Mutating an antibody Fv against a Rhizobium BON domain-containing protein

The target is a BON domain-containing protein from Rhizobium, possibly a single domain of it: MSFEPESLSYDQLASVQAAVSAEPDLESSSISVSMIGRSLLLEGYVAGYGDREKATAIAALIAGPENVHDRMQDREEING

The starting heavy and light variable domains, each numbered sequentially, are: VH: QVQLQESGPGLVKPSETLSLTCAVSGHSITGSYAWGWIRQPPGRGLEWIGSIYQSEITITNPSLKSRATISVDTSKNQFSLKLNSVTAADTAVYYCARTDIYYMSLDYWGQGTLVTVSS VL: DIQLTQSPSFLSASVGDRVTIICRASQGISDYLAWYQQKPGKAPKLLIYAVSKLQSGVPSRFSGSGSGTEFTLTISSLQPEDFATYYCQQAYSSSPTFGQGTKVEIK

Co-folded model of the target and the binder:
């Protein structure tokens, strides 16, 4: 049986999730990553504008910018 | 100022493992940059080998993925390349470089080290 | 895999000339395009990133432009120290690739 991963592998998906989760600048954000074909889908909430850009950049570093889709939402301030 | 310096044997026998280390000064390798390896056969163009992010996340050129391993020694602020089962086609100048994560451009390079694969 | 083809592969020009190097990509790469200068025996040096953004310390005679699949590096007034090979690089895929290079010689 021939195996030809023409898009992301599950190891790459795990790497993106680990990198996003470990990033100190993203501690206030809640981001999940899923894989659809050749693409990553970023979902969840980002705490600020820089966080969206950094989360997207990390995913793009691993998977290539062409394979990253941003569906994250801005987090509303917690009552405080 | 950020400086990168490659080191390792300049001569490797066919079928053996090419092993190189890049020493980084002026910046921590545990940050928001990736650290990469690029090679250039004599008189030829540039080929990206791979990079490592956050000390453990590797991205490798698919053509080299089965043979190339990139790793980090955080205590020494160094990262390394191992390339298994080398042939004459692996003879090249090997560069290490810092990668900006936003555009994946290579803004600081080592001076390069020639590795010759020959019996 | 995204292929980059540079033109010309070789050019010779006089000091003071305007020099233009073209990089053509096999598909659209958005703004993930960089230019490097490499002098003989030296490592490449980043000149331009994000198509048109000049790296710090690079002389203002260097500029970049383009979009889609065609990108241009321009040297507005060629200097003797600009003798080098120039490479474009894409980073739109997970595997960055480089053009084959353009060697510029000064007459």
């Amino acid at each position: 049986m021939s195996f030809e991963p023409e898009s992301l592998s599950y190891d790459q998906l795990a790497s993106v999730q680990a990198a996003v989760s470990a990033e100190p600048d993203l501690e206030s954000s809640s981001i999940s990553v899923s894989m659809i074909g050749r693409s990553l889908l970023l979902e969840g909430y980002v705490a600020g504008y820089g966080d969206r850009e950094k989360a997207t950049a990390i995913a793009a570093l691993i998977a290539g910018p062409e394979n990253v889709h941003d569906r994250m939402q801005d987090r509303e301030e917690i009552n405080g | 100022q950020v400086q990168l310096q490659e080191s390792g044997p300049g001569l490797v026998k066919p079928s053996e493992t090419l092993s190189l280390t890049c020493a980084v000064s002026g910046h921590s390798i545990t940050g928001s940059y990736a650290w990469g390896w690029i090679r250039q056969p004599p008189g030829r163009g540039l080929e990206w080998i791979g990079s490592i992010y956050q000390s453990e996340i590797t991205i490798t050129n698919p053509s080299l993925k089965s043979r190339a391993t990139i790793s980090v020694d955080t205590s020494k602020n160094q990262f390394s390349l191992k390339l298994n089962s080398v042939t004459a086609a692996d003879t090249a100048v090997y560069y290490c470089a810092r990668t900006d994560i936003y555009y994946m451009s290579l803004d600081y390079w080592g001076q390069g080290t020639l590795v010759t694969v020959s019996s | 895999d995204i292929q980059l083809t540079q033109s010309p592969s070789f050019l010779s020009a006089s000091v003071g000339d305007r020099v233009t190097i073209i990089c053509r990509a096999s598909q659209g790469i958005s703004d993930y395009l960089a230019w490097y200068q490499q002098k003989p025996g030296k490592a490449p040096k980043l000149l331009i990133y994000a198509v048109s953004k000049l790296q710090s310390g690079v002389p203002s005679r260097f500029s970049g432009s383009g979009s889609g699949t065609e990108f241009t590096l321009t040297i507005s007034s060629l200097q003797p120290e600009d003798f080098a090979t120039y490479y474009c690089q894409q980073a739109y895929s997970s595997s960055p690739t480089f053009g084959q290079g353009t060697k510029v010689e000064i007459k």

All structures and effects on binding described here are computed predictions, not measurements.

Trial 1 makes the mutation S95P in CDR-L3 of the light chain, and the variant comes out ahead of the starting design in the prediction. Neither serine nor proline at this position is in steady contact with the target. What changes is a nearby residue, light Ser93, which gains a hydrogen bond to the target's Glu66. Proline restricts the shapes a backbone can adopt, so it may hold the loop in a form that presents Ser93 to the glutamate. S95P is carried forward, and this design becomes the running best.

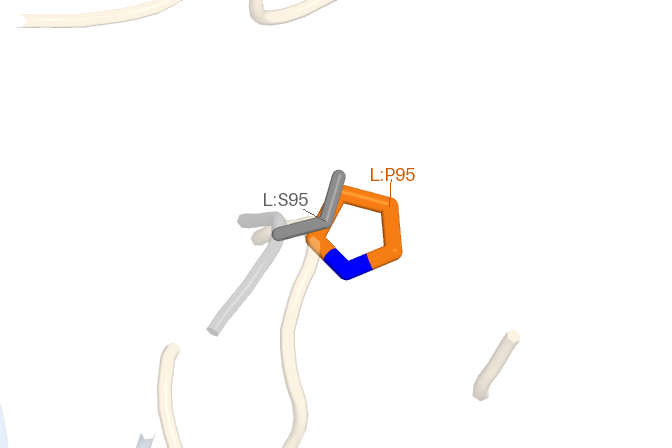
Light S95P, with no target residue near enough to draw; close-ups show the old side chain in gray, the new one in orange and target residues in blue. In every panel, a dashed line is a polar contact in that particular model; the text follows the consensus of the predictions, so the two can differ.

Trial 2 introduces light A91G, also in CDR-L3. The prediction puts it far behind the running best. Light Ala91 only grazes the target's Pro65, yet with glycine in its place the antibody has no reliable modelled position on the target. So faint a contact hardly explains the loss. Glycine removes a methyl group and frees the backbone, and either change could unsettle the loop. Alanine stays.

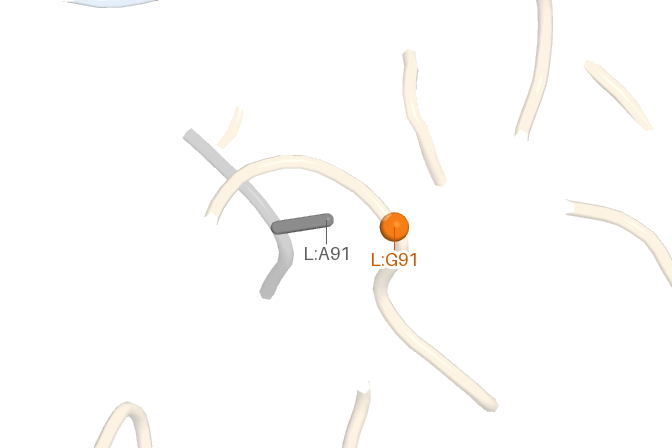
Light A91G, with no target residue within drawing range.

In trial 3, light Y32P in CDR-L1 comes out far behind in the prediction. Light Tyr32 lies against the target's Pro65, a favorable pairing in which the flat aromatic face covers the proline ring. A proline on the antibody side has much less reach and may also distort the loop. No dependable arrangement of the complex emerges for the variant, and the tyrosine is kept.

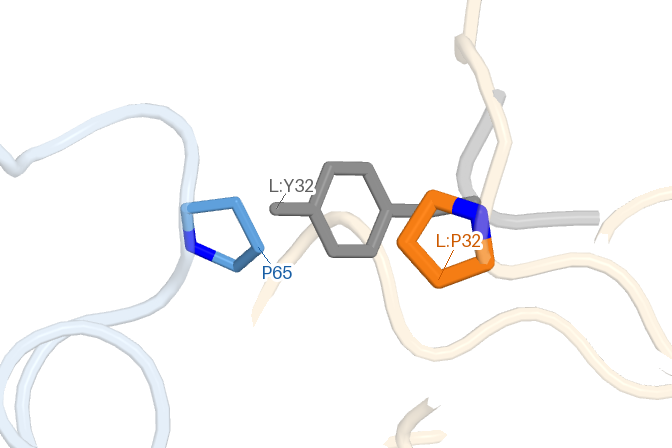
Light Y32P beside the target's Pro65.

Trial 4 makes heavy S105G in CDR-H3, which comes out ahead of the running best in the prediction. Neither residue touches the target consistently, so the contacts do not explain the gain. The position directly follows heavy Met104, which rests on the target's Ala60, Leu61 and Pro65, and glycine may let the loop turn more comfortably there. The running best now carries both light S95P and heavy S105G.

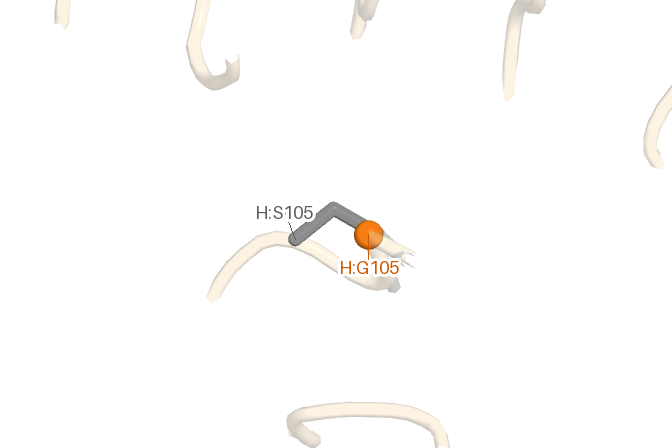
Heavy S105G, with no target residue close enough to appear.

Trial 5 applies light Y32P to this updated design, and again the variant falls far behind in the prediction. As before, the tyrosine covers the target's Pro65, while the proline variant cannot be placed on the target with confidence. The change in CDR-H3 evidently does not make up for losing this tyrosine, and the mutation is discarded.

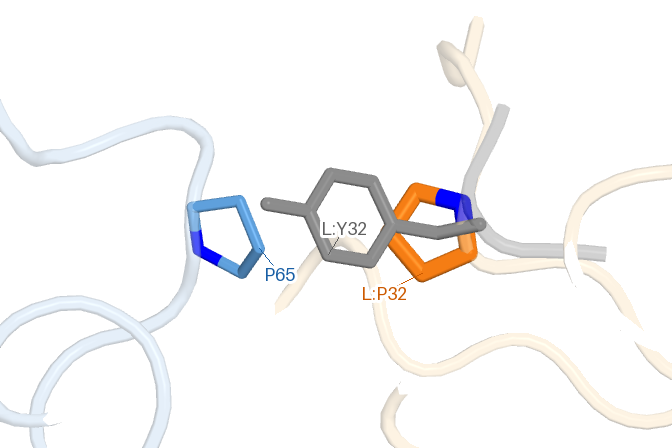
Light Y32P and the target's Pro65, in the design carrying heavy S105G.

Trial 6 likewise applies light A91G to the updated design. It comes out far behind in the prediction. This time the complex can be modelled: light Gly91 brushes the target's Pro65 much as alanine does, and heavy Ile101 even gains contact with the target's Leu61. These contacts offer no reason for the drop. Taken together, the two A91G trials suggest that the alanine supports the shape of CDR-L3, and it is retained.

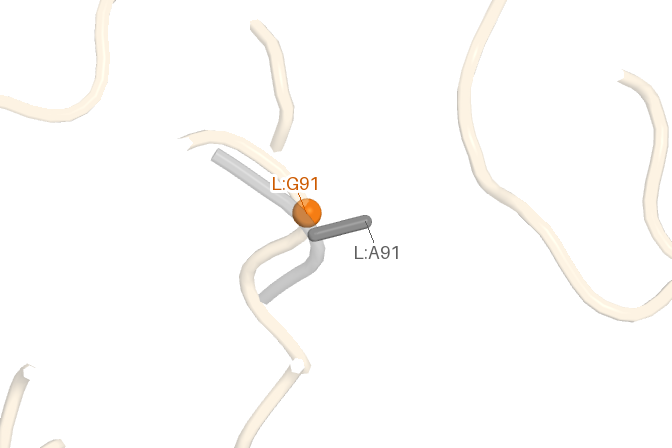
Light A91G in the design carrying heavy S105G, with no target residue near enough to draw.

Trial 7 turns to CDR-H2 with heavy Y53I, and the prediction leaves the variant far behind the running best. Heavy Tyr53 does two jobs. Its ring fits against Ala19, Ile58 and Leu61, a nonpolar patch on the target's helices, and it forms a hydrogen bond to Glu23 in a target loop. Isoleucine keeps Leu61 and picks up Ile62, but gives up Ala19, Ile58 and the hydrogen bond. A shorter, branched side chain apparently cannot span the site, however hydrophobic it is. Tyrosine remains.

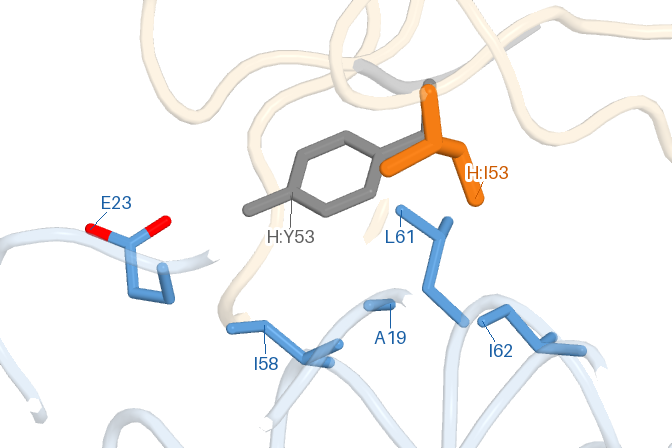
Heavy Y53I among the target's Ala19, Glu23, Ile58, Leu61 and Ile62.

Trial 8 makes light S93H in CDR-L3, which comes out about level with the running best in the prediction. Serine sits against the target's Glu66 and hydrogen-bonds to it, and histidine does the same. Both side chains can donate a hydrogen bond, and the position seems to have room for the larger one without profiting from its bulk. With no gain, the running best keeps serine.

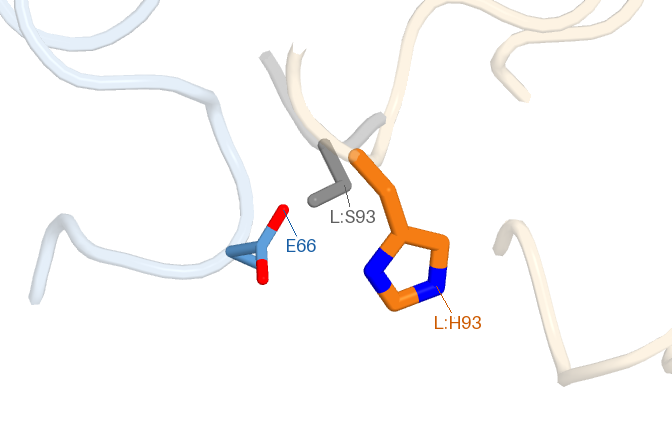
Light S93H next to the target's Glu66.

With heavy I57N in CDR-H2, trial 9 lands far behind in the prediction. Heavy Ile57 nestles against Ser15, Ala19 and Ile62 on the target's helices, a largely nonpolar surface. Asparagine is not much smaller, but its amide needs hydrogen-bond partners, and this surface probably offers too little to replace the water it would shed. The variant has no trustworthy modelled placement, so its own contacts cannot be examined. Isoleucine is kept.

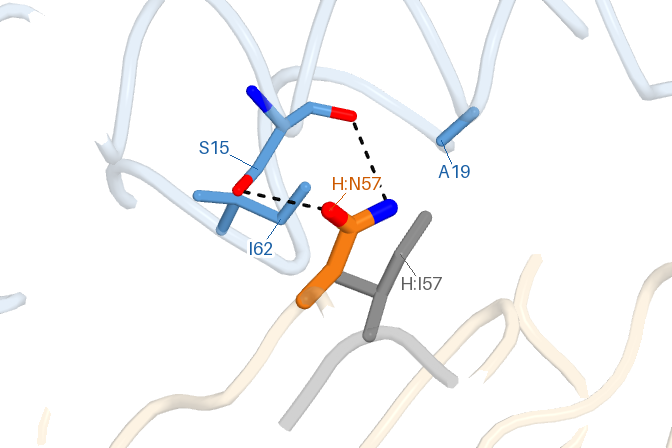
Heavy I57N with the target's Ser15, Ala19 and Ile62.

Trial 10 makes light Y32M in CDR-L1. This variant comes out far behind in the prediction. The tyrosine ring that covers the target's Pro65 gives way to a flexible, nonpolar chain, and the position of the antibody becomes uncertain. Methionine puts no special strain on the backbone, so distortion by proline is unlikely to be the whole story at this position. Both replacements lack a broad aromatic face, which is the likelier common cause. Light Tyr32 stays.

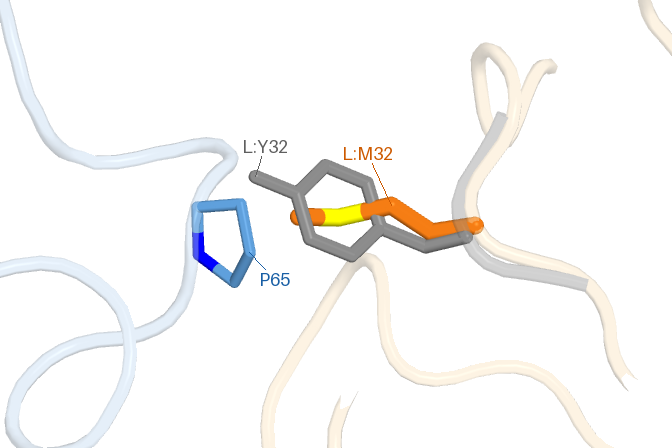
Light Y32M laid onto the earlier design's pose, beside the target's Pro65.

In trial 11 the mutation is heavy Y53F, and the prediction places it far behind the running best. Phenylalanine preserves the ring contacts with the target's Ala19, Ile58 and Leu61, but has no hydroxyl to offer Glu23. Other parts of the interface shift as well. Heavy Ile101 gains contact with Leu61, heavy Tyr102 loses contact with Glu53, and light Tyr92 loses its backbone hydrogen bond to Glu66. Since the hydroxyl is the only chemical difference, its bond to Glu23 probably helps set the position of the whole antibody. The mutation is not kept.

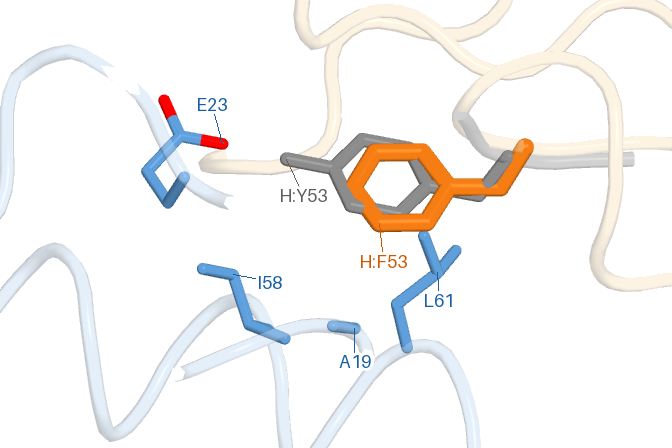
Heavy Y53F with the target's Ala19, Glu23, Ile58 and Leu61.

Trial 12 makes heavy Y53A, which comes out far behind in the prediction. Alanine has neither the ring that covers the target's Ala19, Ile58 and Leu61 nor the hydroxyl that reaches Glu23, and the modelled complex has no well-defined arrangement. Isoleucine, phenylalanine and alanine differ widely in size, but none can make the side-chain hydrogen bond. The site appears to need a polar tip held at the end of a ring, and heavy Tyr53 is retained.

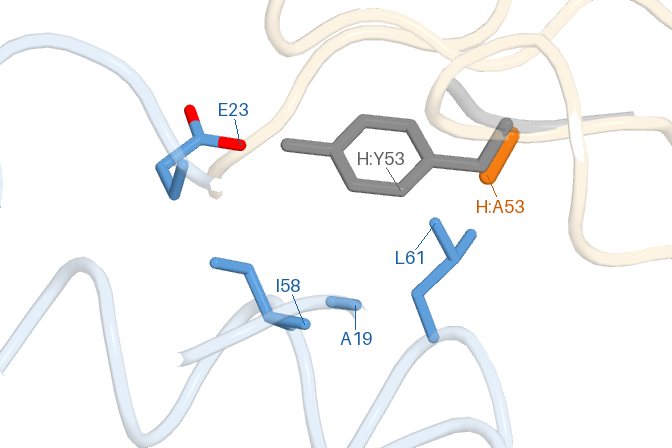
Heavy Y53A laid onto the earlier design's pose, with the target's Ala19, Glu23, Ile58 and Leu61.

Trial 13 introduces light Y92W in CDR-L3, and the prediction has it roughly even with the running best. Tryptophan, like tyrosine, lies against the target's Pro65 and Glu66, and the hydrogen bond between the backbones of light residue 92 and Glu66 persists. Either aromatic side chain seems able to cover this target loop, so the tyrosine hydroxyl appears dispensable here, in contrast to heavy position 53. The larger ring brings no advantage, and the running best is unchanged.

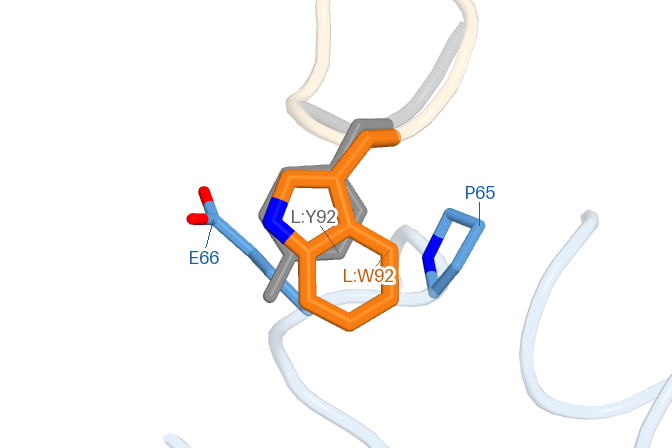
Light Y92W beside the target's Pro65 and Glu66.

Trial 14 makes heavy Y102F in CDR-H3. It comes out behind in the prediction. Both rings rest on Glu53, Lys54 and Ala57 along a target helix, and no hydrogen bond is seen to be lost, so the contacts leave the difference unexplained. One possibility is that a hydroxyl suits the charged, water-exposed ends of the glutamate and lysine better than a bare ring edge does. Tyrosine stays.

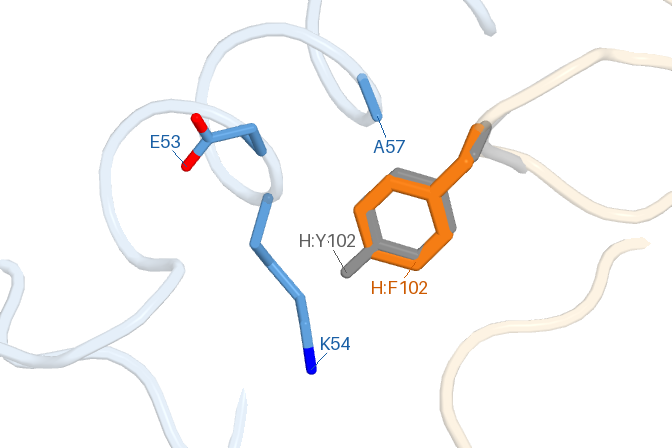
Heavy Y102F against the target's Glu53, Lys54 and Ala57.

Heavy Y102H, in trial 15, falls far behind in the prediction. Histidine still meets the target's Glu53 and Ala57 but no longer lies against Lys54, while heavy Ile101 gains contact with Leu61. The smaller, more polar ring probably makes a poorer partner for the long hydrocarbon stem of the lysine. Phenylalanine keeps that contact and loses less, which suggests that a large ring matters here and that the hydroxyl adds something further. Heavy Tyr102 is kept.

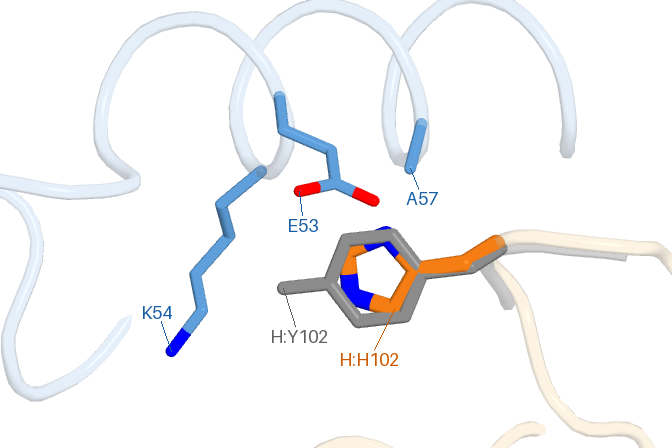
Heavy Y102H with the target's Glu53, Lys54 and Ala57.

Trial 16 makes heavy S32Y in CDR-H1, and the variant comes out far behind in the prediction. In the running best, heavy Ser32 hydrogen-bonds to the target's Glu23. Tyrosine keeps a bond to Glu23, leans on that residue and adds a bond to Asp25, which looks favorable in isolation. Its neighbors pay, however: heavy Tyr53 loses both its contact with Ala19 and its hydrogen bond to Glu23, and heavy Gln54 loses its hydrogen bond to the Ala19 backbone. The bulky ring appears to crowd CDR-H2 away from the target. Serine remains.

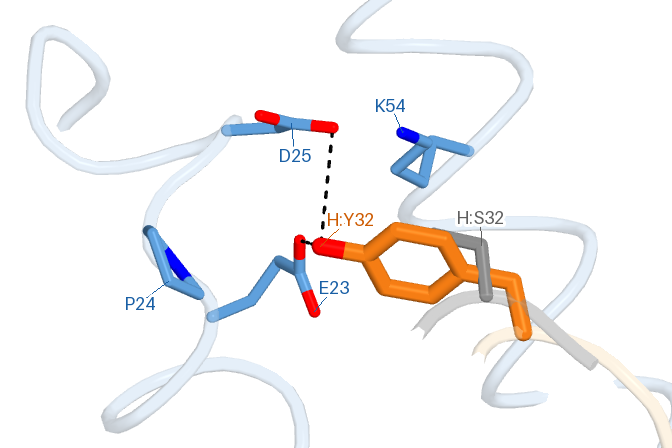
Heavy S32Y near the target's Glu23, Pro24, Asp25 and Lys54.

Trial 17 makes light Y92D in CDR-L3, which the prediction puts far behind the running best. The backbone hydrogen bond to the target's Glu66 survives, but the side chain no longer covers Pro65 and Glu66. Aspartate also brings a negative charge close to the glutamate. Lost packing and repulsion probably both contribute, and this one variant cannot separate them. The tyrosine is retained.

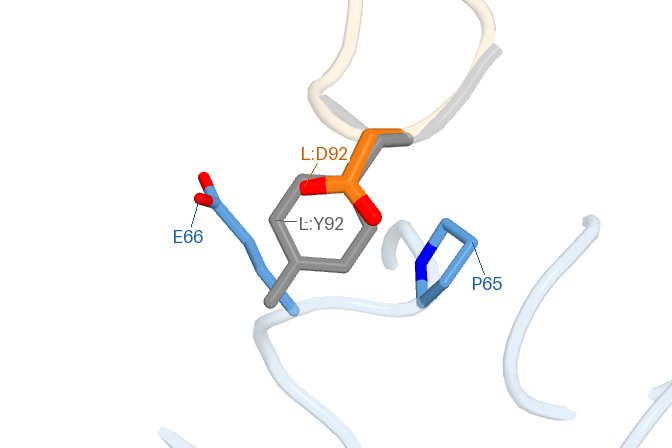
Light Y92D next to the target's Pro65 and Glu66.

The best design overall is the one from trial 4, carrying light S95P and heavy S105G. It comes out far ahead of the starting design in the prediction, and its modelled interface is of moderate confidence. Its sequence is: VH: QVQLQESGPGLVKPSETLSLTCAVSGHSITGSYAWGWIRQPPGRGLEWIGSIYQSEITITNPSLKSRATISVDTSKNQFSLKLNSVTAADTAVYYCARTDIYYMGLDYWGQGTLVTVSS VL: DIQLTQSPSFLSASVGDRVTIICRASQGISDYLAWYQQKPGKAPKLLIYAVSKLQSGVPSRFSGSGSGTEFTLTISSLQPEDFATYYCQQAYSSPPTFGQGTKVEIK

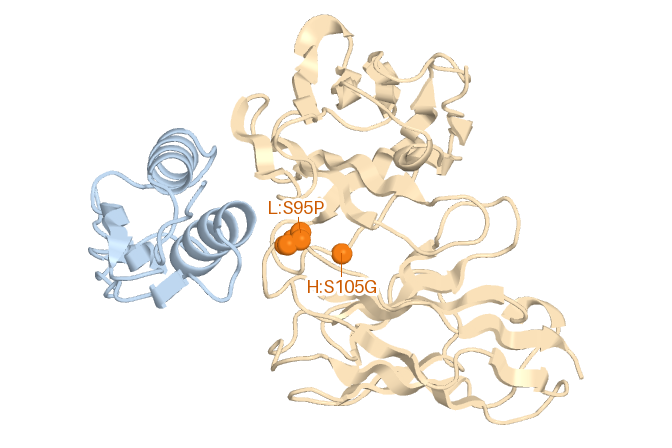
The whole final complex, with the target in pale blue, the antibody in pale orange and the side chains that differ from the start as orange spheres.

Against this target, the predictions favor a binder that covers the nonpolar face of the helices and makes polar contacts with the loop residues Glu23 and Glu66. Heavy position 53 calls for tyrosine, with its ring on the target's Ala19, Ile58 and Leu61 and its hydroxyl at Glu23. Heavy position 57 favors a nonpolar side chain such as isoleucine, and heavy position 102 prefers tyrosine over Glu53, Lys54 and Ala57. A small polar residue at heavy position 32 can reach Glu23 without crowding its neighbors. Heavy Ala34, Gln54, Ile59, Ile101 and Met104 complete this side of the modelled interface, though no trial varies them.

Around the target's Pro65 and Glu66, the predictions favor tyrosine at light position 32, tyrosine or tryptophan at light 92, and a hydrogen-bond donor such as serine or histidine at light 93. They disfavor removing the rings or the heavy-chain tyrosine hydroxyls, asparagine at heavy 57, bulk at heavy 32, an acidic side chain at light 92 and glycine at light 91. Both predicted gains come from loop positions that make no steady contact with the target. The favored course is therefore to preserve the chemistry of the contacting side chains and adjust the loops that carry them, here with proline at light 95 and glycine at heavy 105.